# A nanobody against a Colwellia ribosomal subunit interface protein

A phenylalanine stands out from one helix of this target, with isoleucine and leucine on the helix alongside and charged and polar side chains all around. The target is the ribosomal subunit interface protein from Colwellia, possibly a single domain of it, and the binder is a 119-residue nanobody. Every structure and every change in binding described here is a prediction, and none has been measured.

Target sequence: MMVTTTFRHKTQDYQLKSYVNKIVENLTFYTDLINCIQVTFETDSCRKGNAKYGCHISIHLLGKKNIDIKVISNYARDAFDLAFNQLSNRLKNSVRHKKIADHS

Starting nanobody: QVQLVESGGGLVQAGGTLKLSCAASGSSIIRYEMAWYRQAPGKQRELVASILFDIMIKYADSVKGRFTISKDNAENTLYLRMNSLKPEDTAVYYCKATDLSYPPDVDYWGQGTQVTVSS

Here is the predicted structure of the unmutated complex.
Amino acid sequence: MMVTTTFRHKTQDYQLKSYVNKIVENLTFYTDLINCIQVTFETDSCRKGNAKYGCHISIHLLGKKNIDIKVISNYARDAFDLAFNQLSNRLKNSVRHKKIADHS
Amino acid sequence: QVQLVESGGGLVQAGGTLKLSCAASGSSIIRYEMAWYRQAPGKQRELVASILFDIMIKYADSVKGRFTISKDNAENTLYLRMNSLKPEDTAVYYCKATDLSYPPDVDYWGQGTQVTVSS
Repeated sequence: MMVTTTFRHKTQDYQLKSYVNKIVENLTFYTDLINCIQVTFETDSCRKGNAKYGCHISIHLLGKKNIDIKVISNYARDAFDLAFNQLSNRLKNSVRHKKIADHS
Repeated sequence: QVQLVESGGGLVQAGGTLKLSCAASGSSIIRYEMAWYRQAPGKQRELVASILFDIMIKYADSVKGRFTISKDNAENTLYLRMNSLKPEDTAVYYCKATDLSYPPDVDYWGQGTQVTVSS
């Protein structure tokens, strides 16, 4: 599984990038069907003190339609958390949970 | 910083069912790894189940197939549905939230709810 995290129109936020990578890596315990995940952050450049953050998660599933989720929030971390929560709900019904560690 | 309050414990006959709740306040549970732990008298506290975003779920072998962890992000509440209860499930059950943002991980605990399963 390949993971990319991109910050559009902003300097890199390495703490947020590290958090995103930690959370996304947990998907390998859920399924082997994920080919790649792209996480993109953007900001609204026009607002003083009221910036909005966009998080777009694009996931390529082997043999299935891509999933694209975009969320806007007051904080980039919150935008990611909400977007990843929506992705998780979409995956719950689309791919079988990996059971290898608990198979007796 | 999140505050956790467990409820739903009680006395139940073997084979019975209970549903535990853990109400969270101060922060959204979306951002935490949420878990249930239990501690029986004279034993160490042990993991029962954990959930991180609705798809990354783990169970202790002793409860697998009988217990179901779930959460409702809109109500900011974690649940444990316990079926086919056995006397060995008797314990104080604790809710835990773990903030994974920066090492070391930060744990927040509830005060616990007693579950007693009679023969």

Numbering runs sequentially along each chain, without an antibody numbering scheme. The phenylalanine is the target's F84, which the nanobody's CDR2 loop covers together with I23 and N26. CDR1 lies near the target's R77 and D81, while CDR3 reaches Q15, K22 and R77. Each mutant is made from the current lead, the best design up to that point, and compared with it.

## CDR2 and the helical face

The first mutant changes M to K at position 56 in CDR2, where the methionine rests against the target's N26 and F84. It is superior by the score and becomes the current lead. The lysine hydrogen-bonds to N26 and lies along N26 and F29, and the binder's D54 gains a salt bridge to the target's K92. Lysine may suit this spot by combining a long, flexible stem with a polar tip, though neighboring contacts rearrange too.

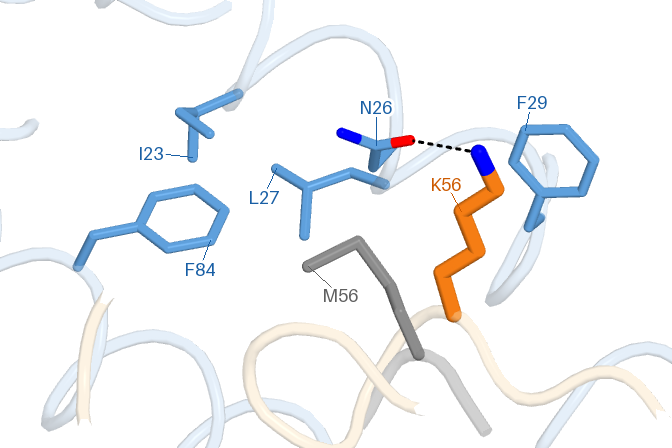
M to K at position 56, with the old side chain in gray, the new one in orange, and target residues I23, N26, L27, F29 and F84 in blue. Only one of the repeated predictions is pictured each time, with dashes for its possible hydrogen bonds; the discussion ignores those that don't recur across predictions.

Next comes F to K at position 53. The phenylalanine sits against the target's I23, F84 and N85, and its backbone hydrogen-bonds to S88. This mutant is predicted to bind more weakly and is dropped. The lysine still reaches I23 and F84, and adds a hydrogen bond to Y19 and a salt bridge to D81, but the N85 and S88 contacts go. New polar bonds apparently do not repay the loss of a ring on this hydrophobic patch.

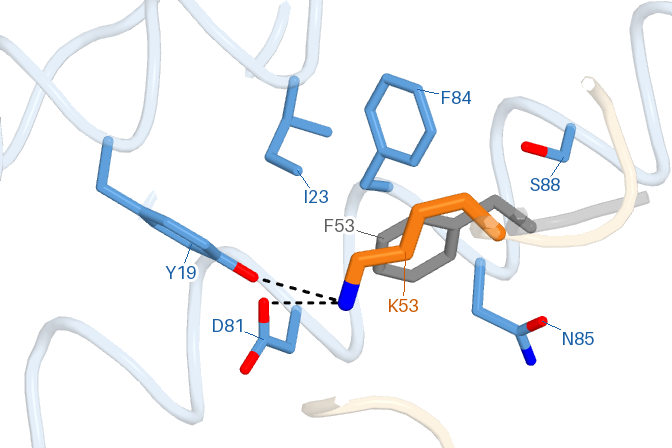
F to K at position 53, beside target residues Y19, I23, D81, F84, N85 and S88.

Two mutations then arrive together: K to M at position 56 and Y to S at position 102. The lysine contacts the target's N26 and F29, while the CDR3 tyrosine leans on Q15 and hydrogen-bonds to R77. The pair is inferior by the score, so the current lead stands. Methionine returns to N26 and F84, and serine hydrogen-bonds to Q15 without reaching R77. Undoing the earlier gain could account for the decline, which leaves the serine's own effect uncertain.

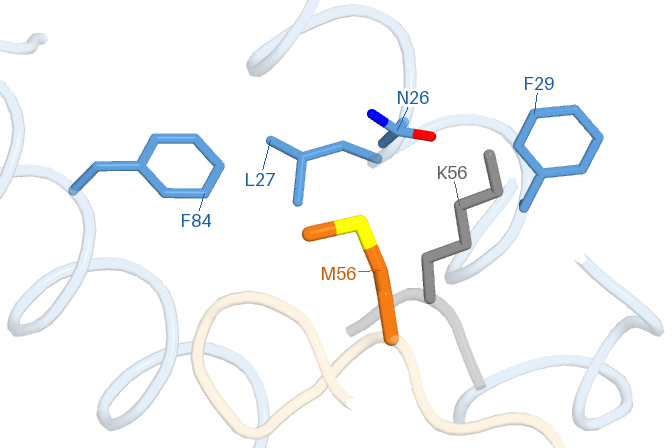
K to M at position 56, with target residues N26, L27, F29 and F84.

At position 52, where the binder's leucine touches the target's N26, the mutation is L to W. Predicted binding is far weaker, and the mutant is set aside. The model cannot place it reliably on the target, so there are no new contacts to read. An indole ring is plausibly too bulky for the space between CDR2 and the helix.

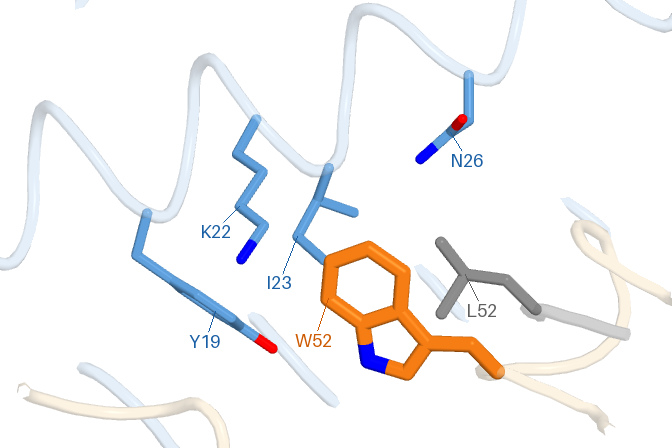
L to W at position 52, near target residues Y19, K22, I23 and N26.

## The flanks of CDR2 and CDR3

The following mutant combines K to T at position 58 with P to E at position 104. Neither original residue keeps a consistent contact with the target. The combination is predicted to bind more tightly, and both mutations enter the current lead. The threonine meets the target's H103, while the glutamate has no regular partner. In CDR3, the binder's L100 gains contact with I23, and its S101 with Q15 and Y19, although the binder's K56 loses its hydrogen bond to N26. Better seating of CDR3 may be the reason, but neither mutation can be credited alone.

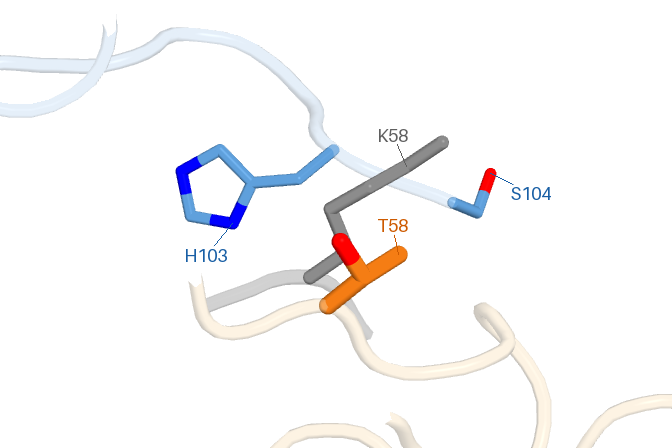
K to T at position 58, with target residues H103 and S104.

Y to T at position 102 alters a residue that now holds the target's K22 through a backbone hydrogen bond. The result is essentially level by the score, and the current lead keeps its tyrosine. Threonine makes the same bond. Since that bond belongs to the main chain, the ring probably contributes little in this pose.

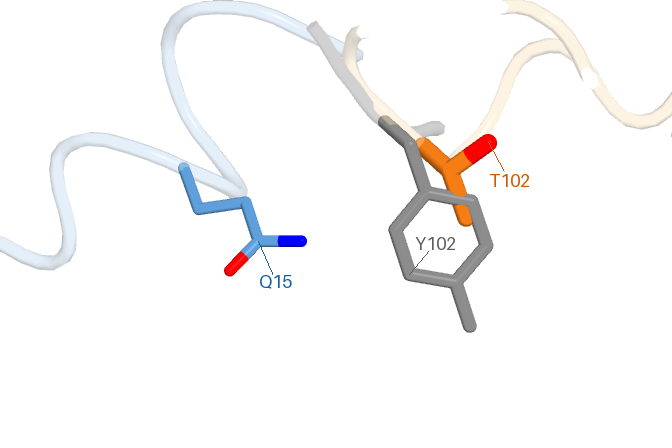
Y to T at position 102, near the target's Q15.

Back in CDR2, K to N at position 56 replaces the side chain lying along the target's N26 and F29. This mutant is far inferior by the score and is not kept. Asparagine hydrogen-bonds to N26 but does not reach F29, and the binder's R31 loses its packing against Y19 and D81. A hydrogen bond to N26 seems insufficient when the side chain is this short.

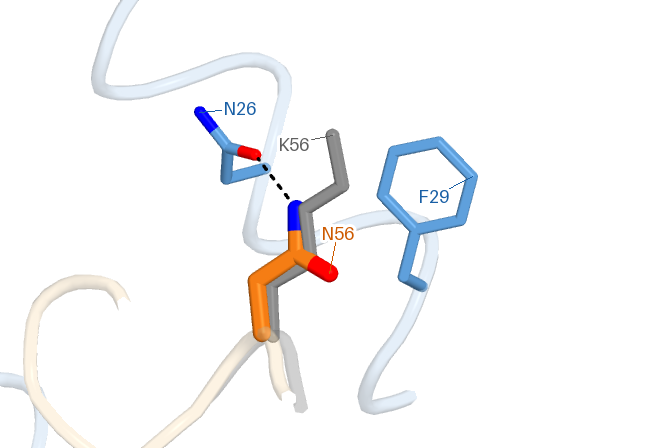
K to N at position 56, with target residues N26 and F29.

Another mutant takes K to L at position 56, again replacing the lysine beside the target's N26 and F29. It is predicted to bind much more weakly, and the lysine stays. Leucine touches only N26, and the binder's R31 again slips from Y19 and D81. With a polar and a nonpolar replacement both faring badly, the likelier requirement is reach: asparagine and leucine are shorter than lysine or methionine, and both branch.

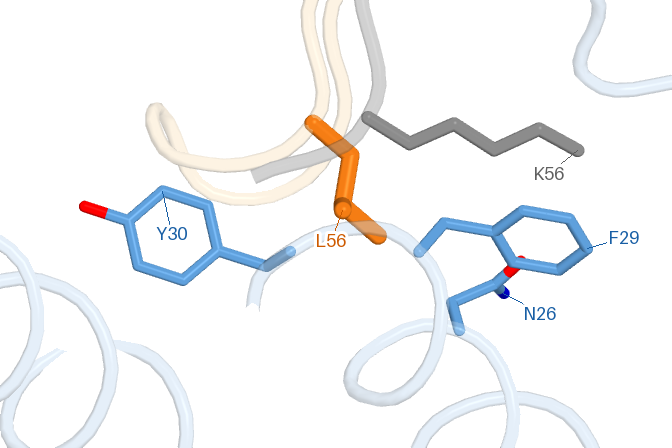
K to L at position 56, with target residues N26, F29 and Y30.

I to V at position 57 is paired with Y to R at position 102. The isoleucine has no lasting target contact, and the tyrosine makes its backbone bond to the target's K22. By the score the pair is inferior, and neither mutation is carried forward. Valine only grazes the target's A101, arginine only brushes K22, and the binder's S101 loses its backbone bond to Q15. A positive charge near K22 might unsettle CDR3, but the valine's share is unknown.

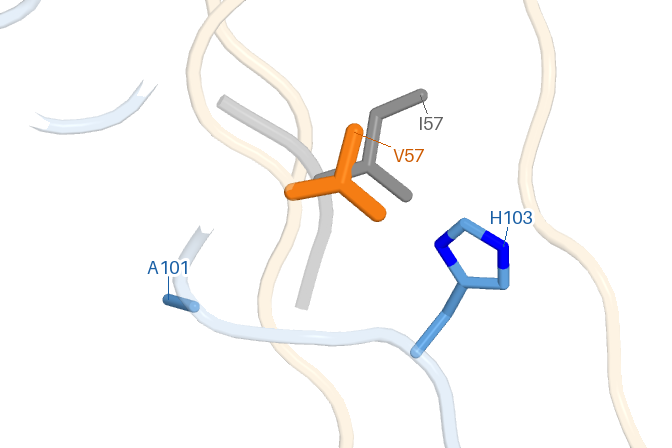
I to V at position 57, with target residues A101 and H103.

## CDR2 from the helices to the target's tail

The next mutant joins F to W at position 53 with D to Q at position 105. The phenylalanine covers the target's I23, F84 and N85, and the aspartate forms a salt bridge with K22. Predicted binding weakens sharply, and the current lead is unchanged. No dependable binding arrangement emerges. The larger ring may crowd the patch, and glutamine cannot supply the charge for the salt bridge, so either or both could be responsible.

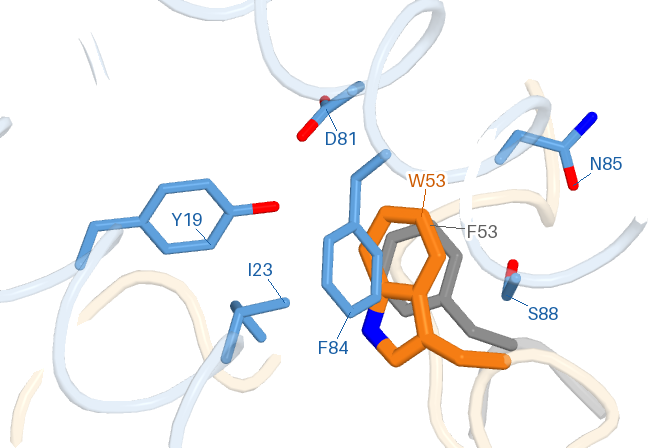
F to W at position 53, among target residues Y19, I23, D81, F84, N85 and S88.

I to N at position 55 changes a side chain nestled among the target's N26, L27, F84 and S88. The mutant proves far inferior by the score and is discarded. Its position on the target is too uncertain to assign contacts. An amide next to L27 and F84 would probably give up bonds to water while replacing little of the isoleucine's hydrophobic contact.

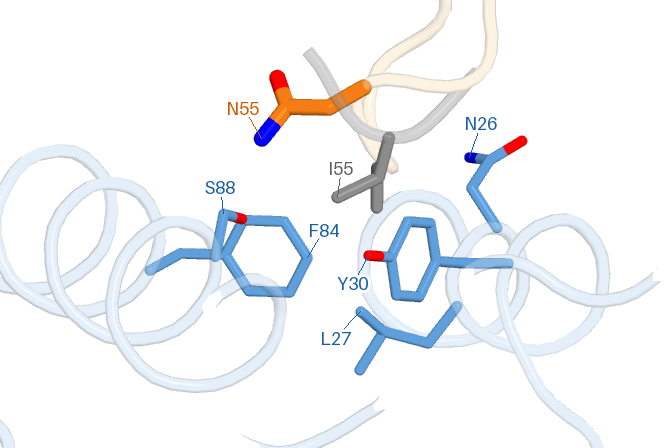
I to N at position 55, overlaid on the earlier design's pose, with target residues N26, L27, Y30, F84 and S88.

Further along CDR2, T to V at position 58 comes with Y to M at position 59. The threonine rests against the target's H103, which the tyrosine only skims. Weaker binding is predicted, so both original residues stay. Valine finds no consistent partner, methionine makes faint contact with the target's A101 and D102, and the binder's S101 loses packing against Y19 and R77. Losing the threonine hydroxyl or the aromatic ring may matter, but these sparse contacts do not settle it.

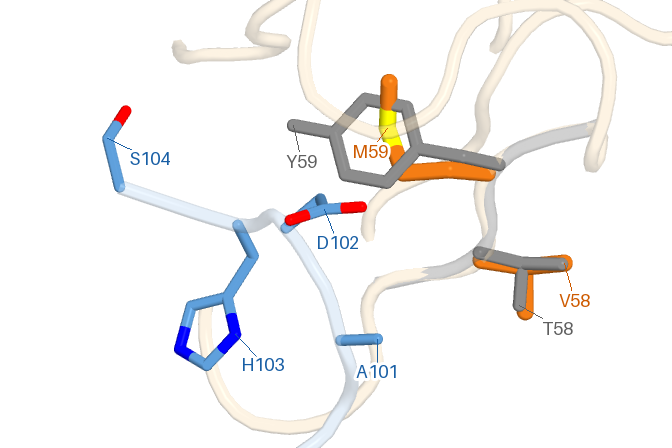
T to V at position 58 and Y to M at position 59, with target residues A101, D102, H103 and S104.

With I to F at position 55, the mutation again falls on the residue among the target's N26, L27, F84 and S88. Binding is predicted to be far weaker, and isoleucine is retained. The model does not settle on a trustworthy complex. Phenylalanine is hydrophobic too, so this result and the asparagine together suggest a need for both nonpolar character and a compact shape.

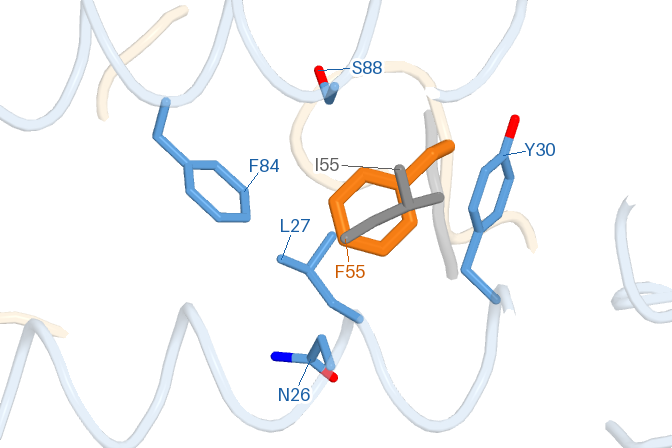
I to F at position 55, with target residues N26, L27, Y30, F84 and S88.

F to M at position 53 replaces the ring lying over the target's I23, F84 and N85. The score puts this mutant far below the current lead, and it goes no further. It also lacks a reliable docked structure. A flexible nonpolar chain evidently cannot stand in for the ring, and the lysine and tryptophan mutants are consistent with a preference for phenylalanine's flat face and size.

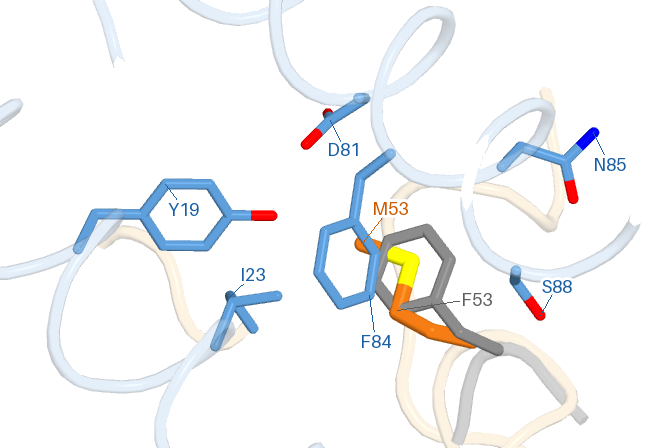
F to M at position 53, among target residues Y19, I23, D81, F84, N85 and S88.

K to M at position 56 now appears alongside Y to F at position 59. The lysine lies along the target's N26 and F29, and the tyrosine has only a glancing contact with H103. This pair is superior by the score and becomes the current lead. The pose shifts, and methionine now touches the target's N26, L27, Y30 and F84. The new phenylalanine lies against H97, and its backbone hydrogen-bonds to the backbone of the target's K98 and I100, as neighboring strands do in a sheet.

Engaging this tail of the target may outweigh the contacts that the binder's R31 loses with Y19 and D81. The mutations are not tested separately in this design. Still, methionine trails lysine at the outset, so the preference at position 56 appears to depend on its surroundings.

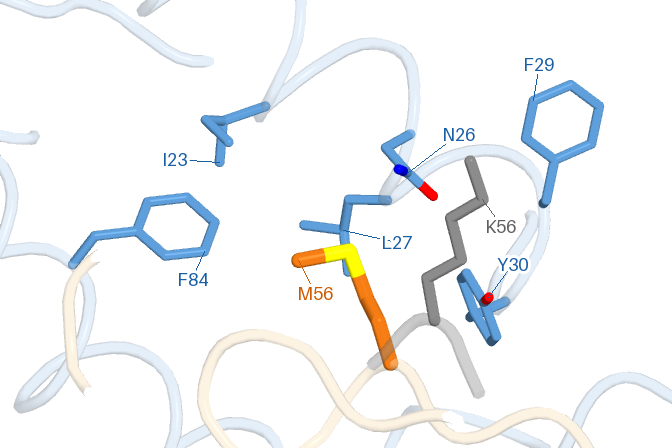
K to M at position 56, with target residues I23, N26, L27, F29, Y30 and F84.

## CDR3, CDR1 and the rim of the site

In CDR3, L to Y at position 100 changes a residue that lies against the target's Y19 and K22 and makes a backbone hydrogen bond to K22. Tighter binding is predicted, and the tyrosine joins the current lead. It keeps those contacts and extends to I23, while the binder's R31 regains Y19 and its salt bridge to D81. The broader ring probably covers more of the helix, including the hydrocarbon stem of K22.

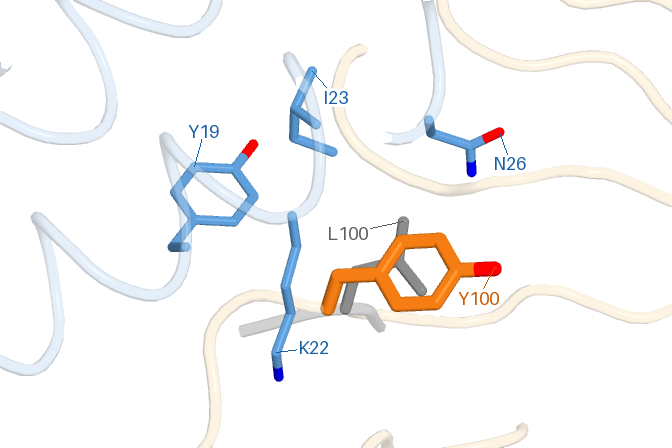
L to Y at position 100, with target residues Y19, K22, I23 and N26.

T to L at position 58 is combined with D to Y at position 105. In the shifted pose, the threonine hydrogen-bonds to the target's Y30 and touches its K98 and I100, while the aspartate pairs with K22. The mutant is far inferior by the score, and both mutations are dropped. Leucine contacts the target's K99, I100 and A101 without bonding to Y30, and tyrosine merely rests against K22. The binder's D61 and S62 also lose backbone bonds to the tail. Polar anchors disappear on both sides of the interface, which likely explains the decline without showing which matters more.

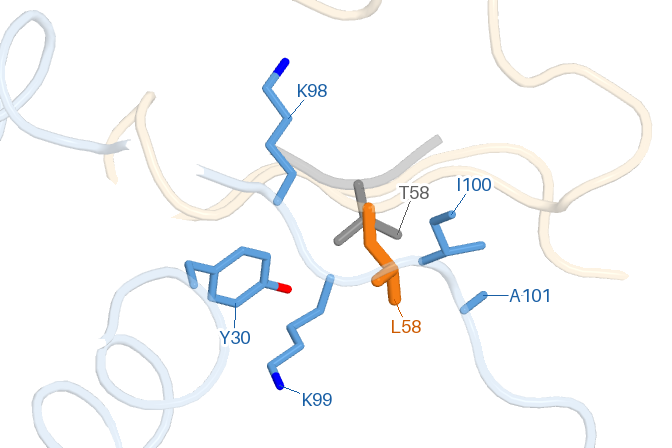
T to L at position 58, with target residues Y30, K98, K99, I100 and A101.

I to Y at position 30 in CDR1 accompanies S to G at position 101. The isoleucine touches the target's D81 and N85. The serine lies against Y19 and R77, hydrogen-bonds to R77, and bonds to Q15 through its backbone. This mutant is predicted to bind more weakly and is not adopted. The new tyrosine adds contact with L82, but glycine makes only slight contact with Y19, K22 and R77, and the binder's R31 loses packing against Y19 and R77. A looser CDR3 is a plausible cause, although the tyrosine's effect is not isolated.

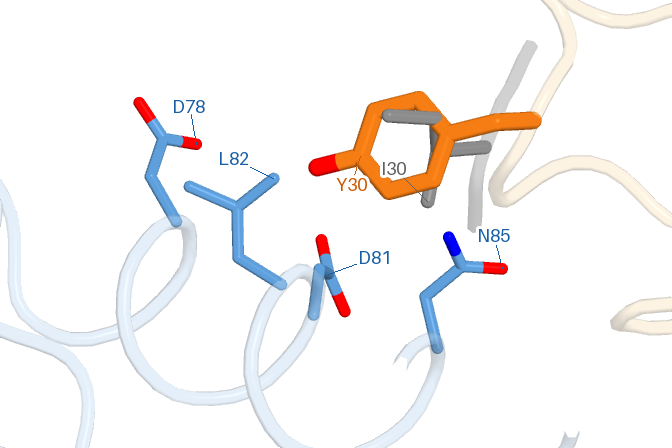
I to Y at position 30, with target residues D78, D81, L82 and N85.

## What this target wants

The best design overall is the one that introduces tyrosine at position 100. It is far superior to the start by the score, and its interface is modelled with confidence. It carries K to T at position 58, Y to F at position 59, L to Y at position 100 and P to E at position 104, with position 56 back at methionine.

Final nanobody: QVQLVESGGGLVQAGGTLKLSCAASGSSIIRYEMAWYRQAPGKQRELVASILFDIMITFADSVKGRFTISKDNAENTLYLRMNSLKPEDTAVYYCKATDYSYPEDVDYWGQGTQVTVSS

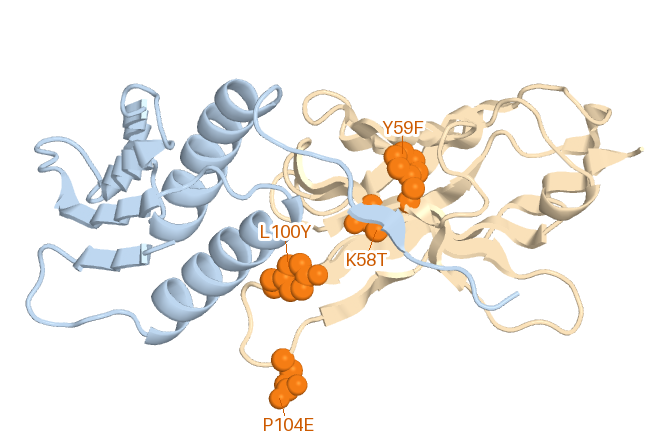
The whole final complex, with the target in pale blue, the binder in pale orange, and side chains that differ from the start as orange spheres.

The predictions favor a closely fitted hydrophobic CDR2 over the target's I23, L27 and F84 and the helix beyond. That means leucine at binder position 52, phenylalanine at 53, isoleucine at 55, and a long, unbranched side chain at 56, which is methionine in the final pose. Beside this core, they favor the binder's T58 bonding to the target's Y30, and its I57, F59 and D61 pairing backbones with the target's K98 and I100.

In CDR3, the predictions favor tyrosine at position 100 across the target's Y19, K22 and I23. They also support keeping the binder's S101 against Q15 and R77 and its D105 opposite K22, though those two are changed only in double mutants. The binder's R31 supplies a salt bridge to the target's D81, and position 102 accepts threonine about as well as tyrosine where tested.

The changes to avoid, on these predictions, are extra bulk at binder positions 52 and 55, a polar residue at 55, a flexible chain in place of the ring at 53, and shorter, branched residues at 56. New polar bonds do not appear to make up for a poorer fit in this core.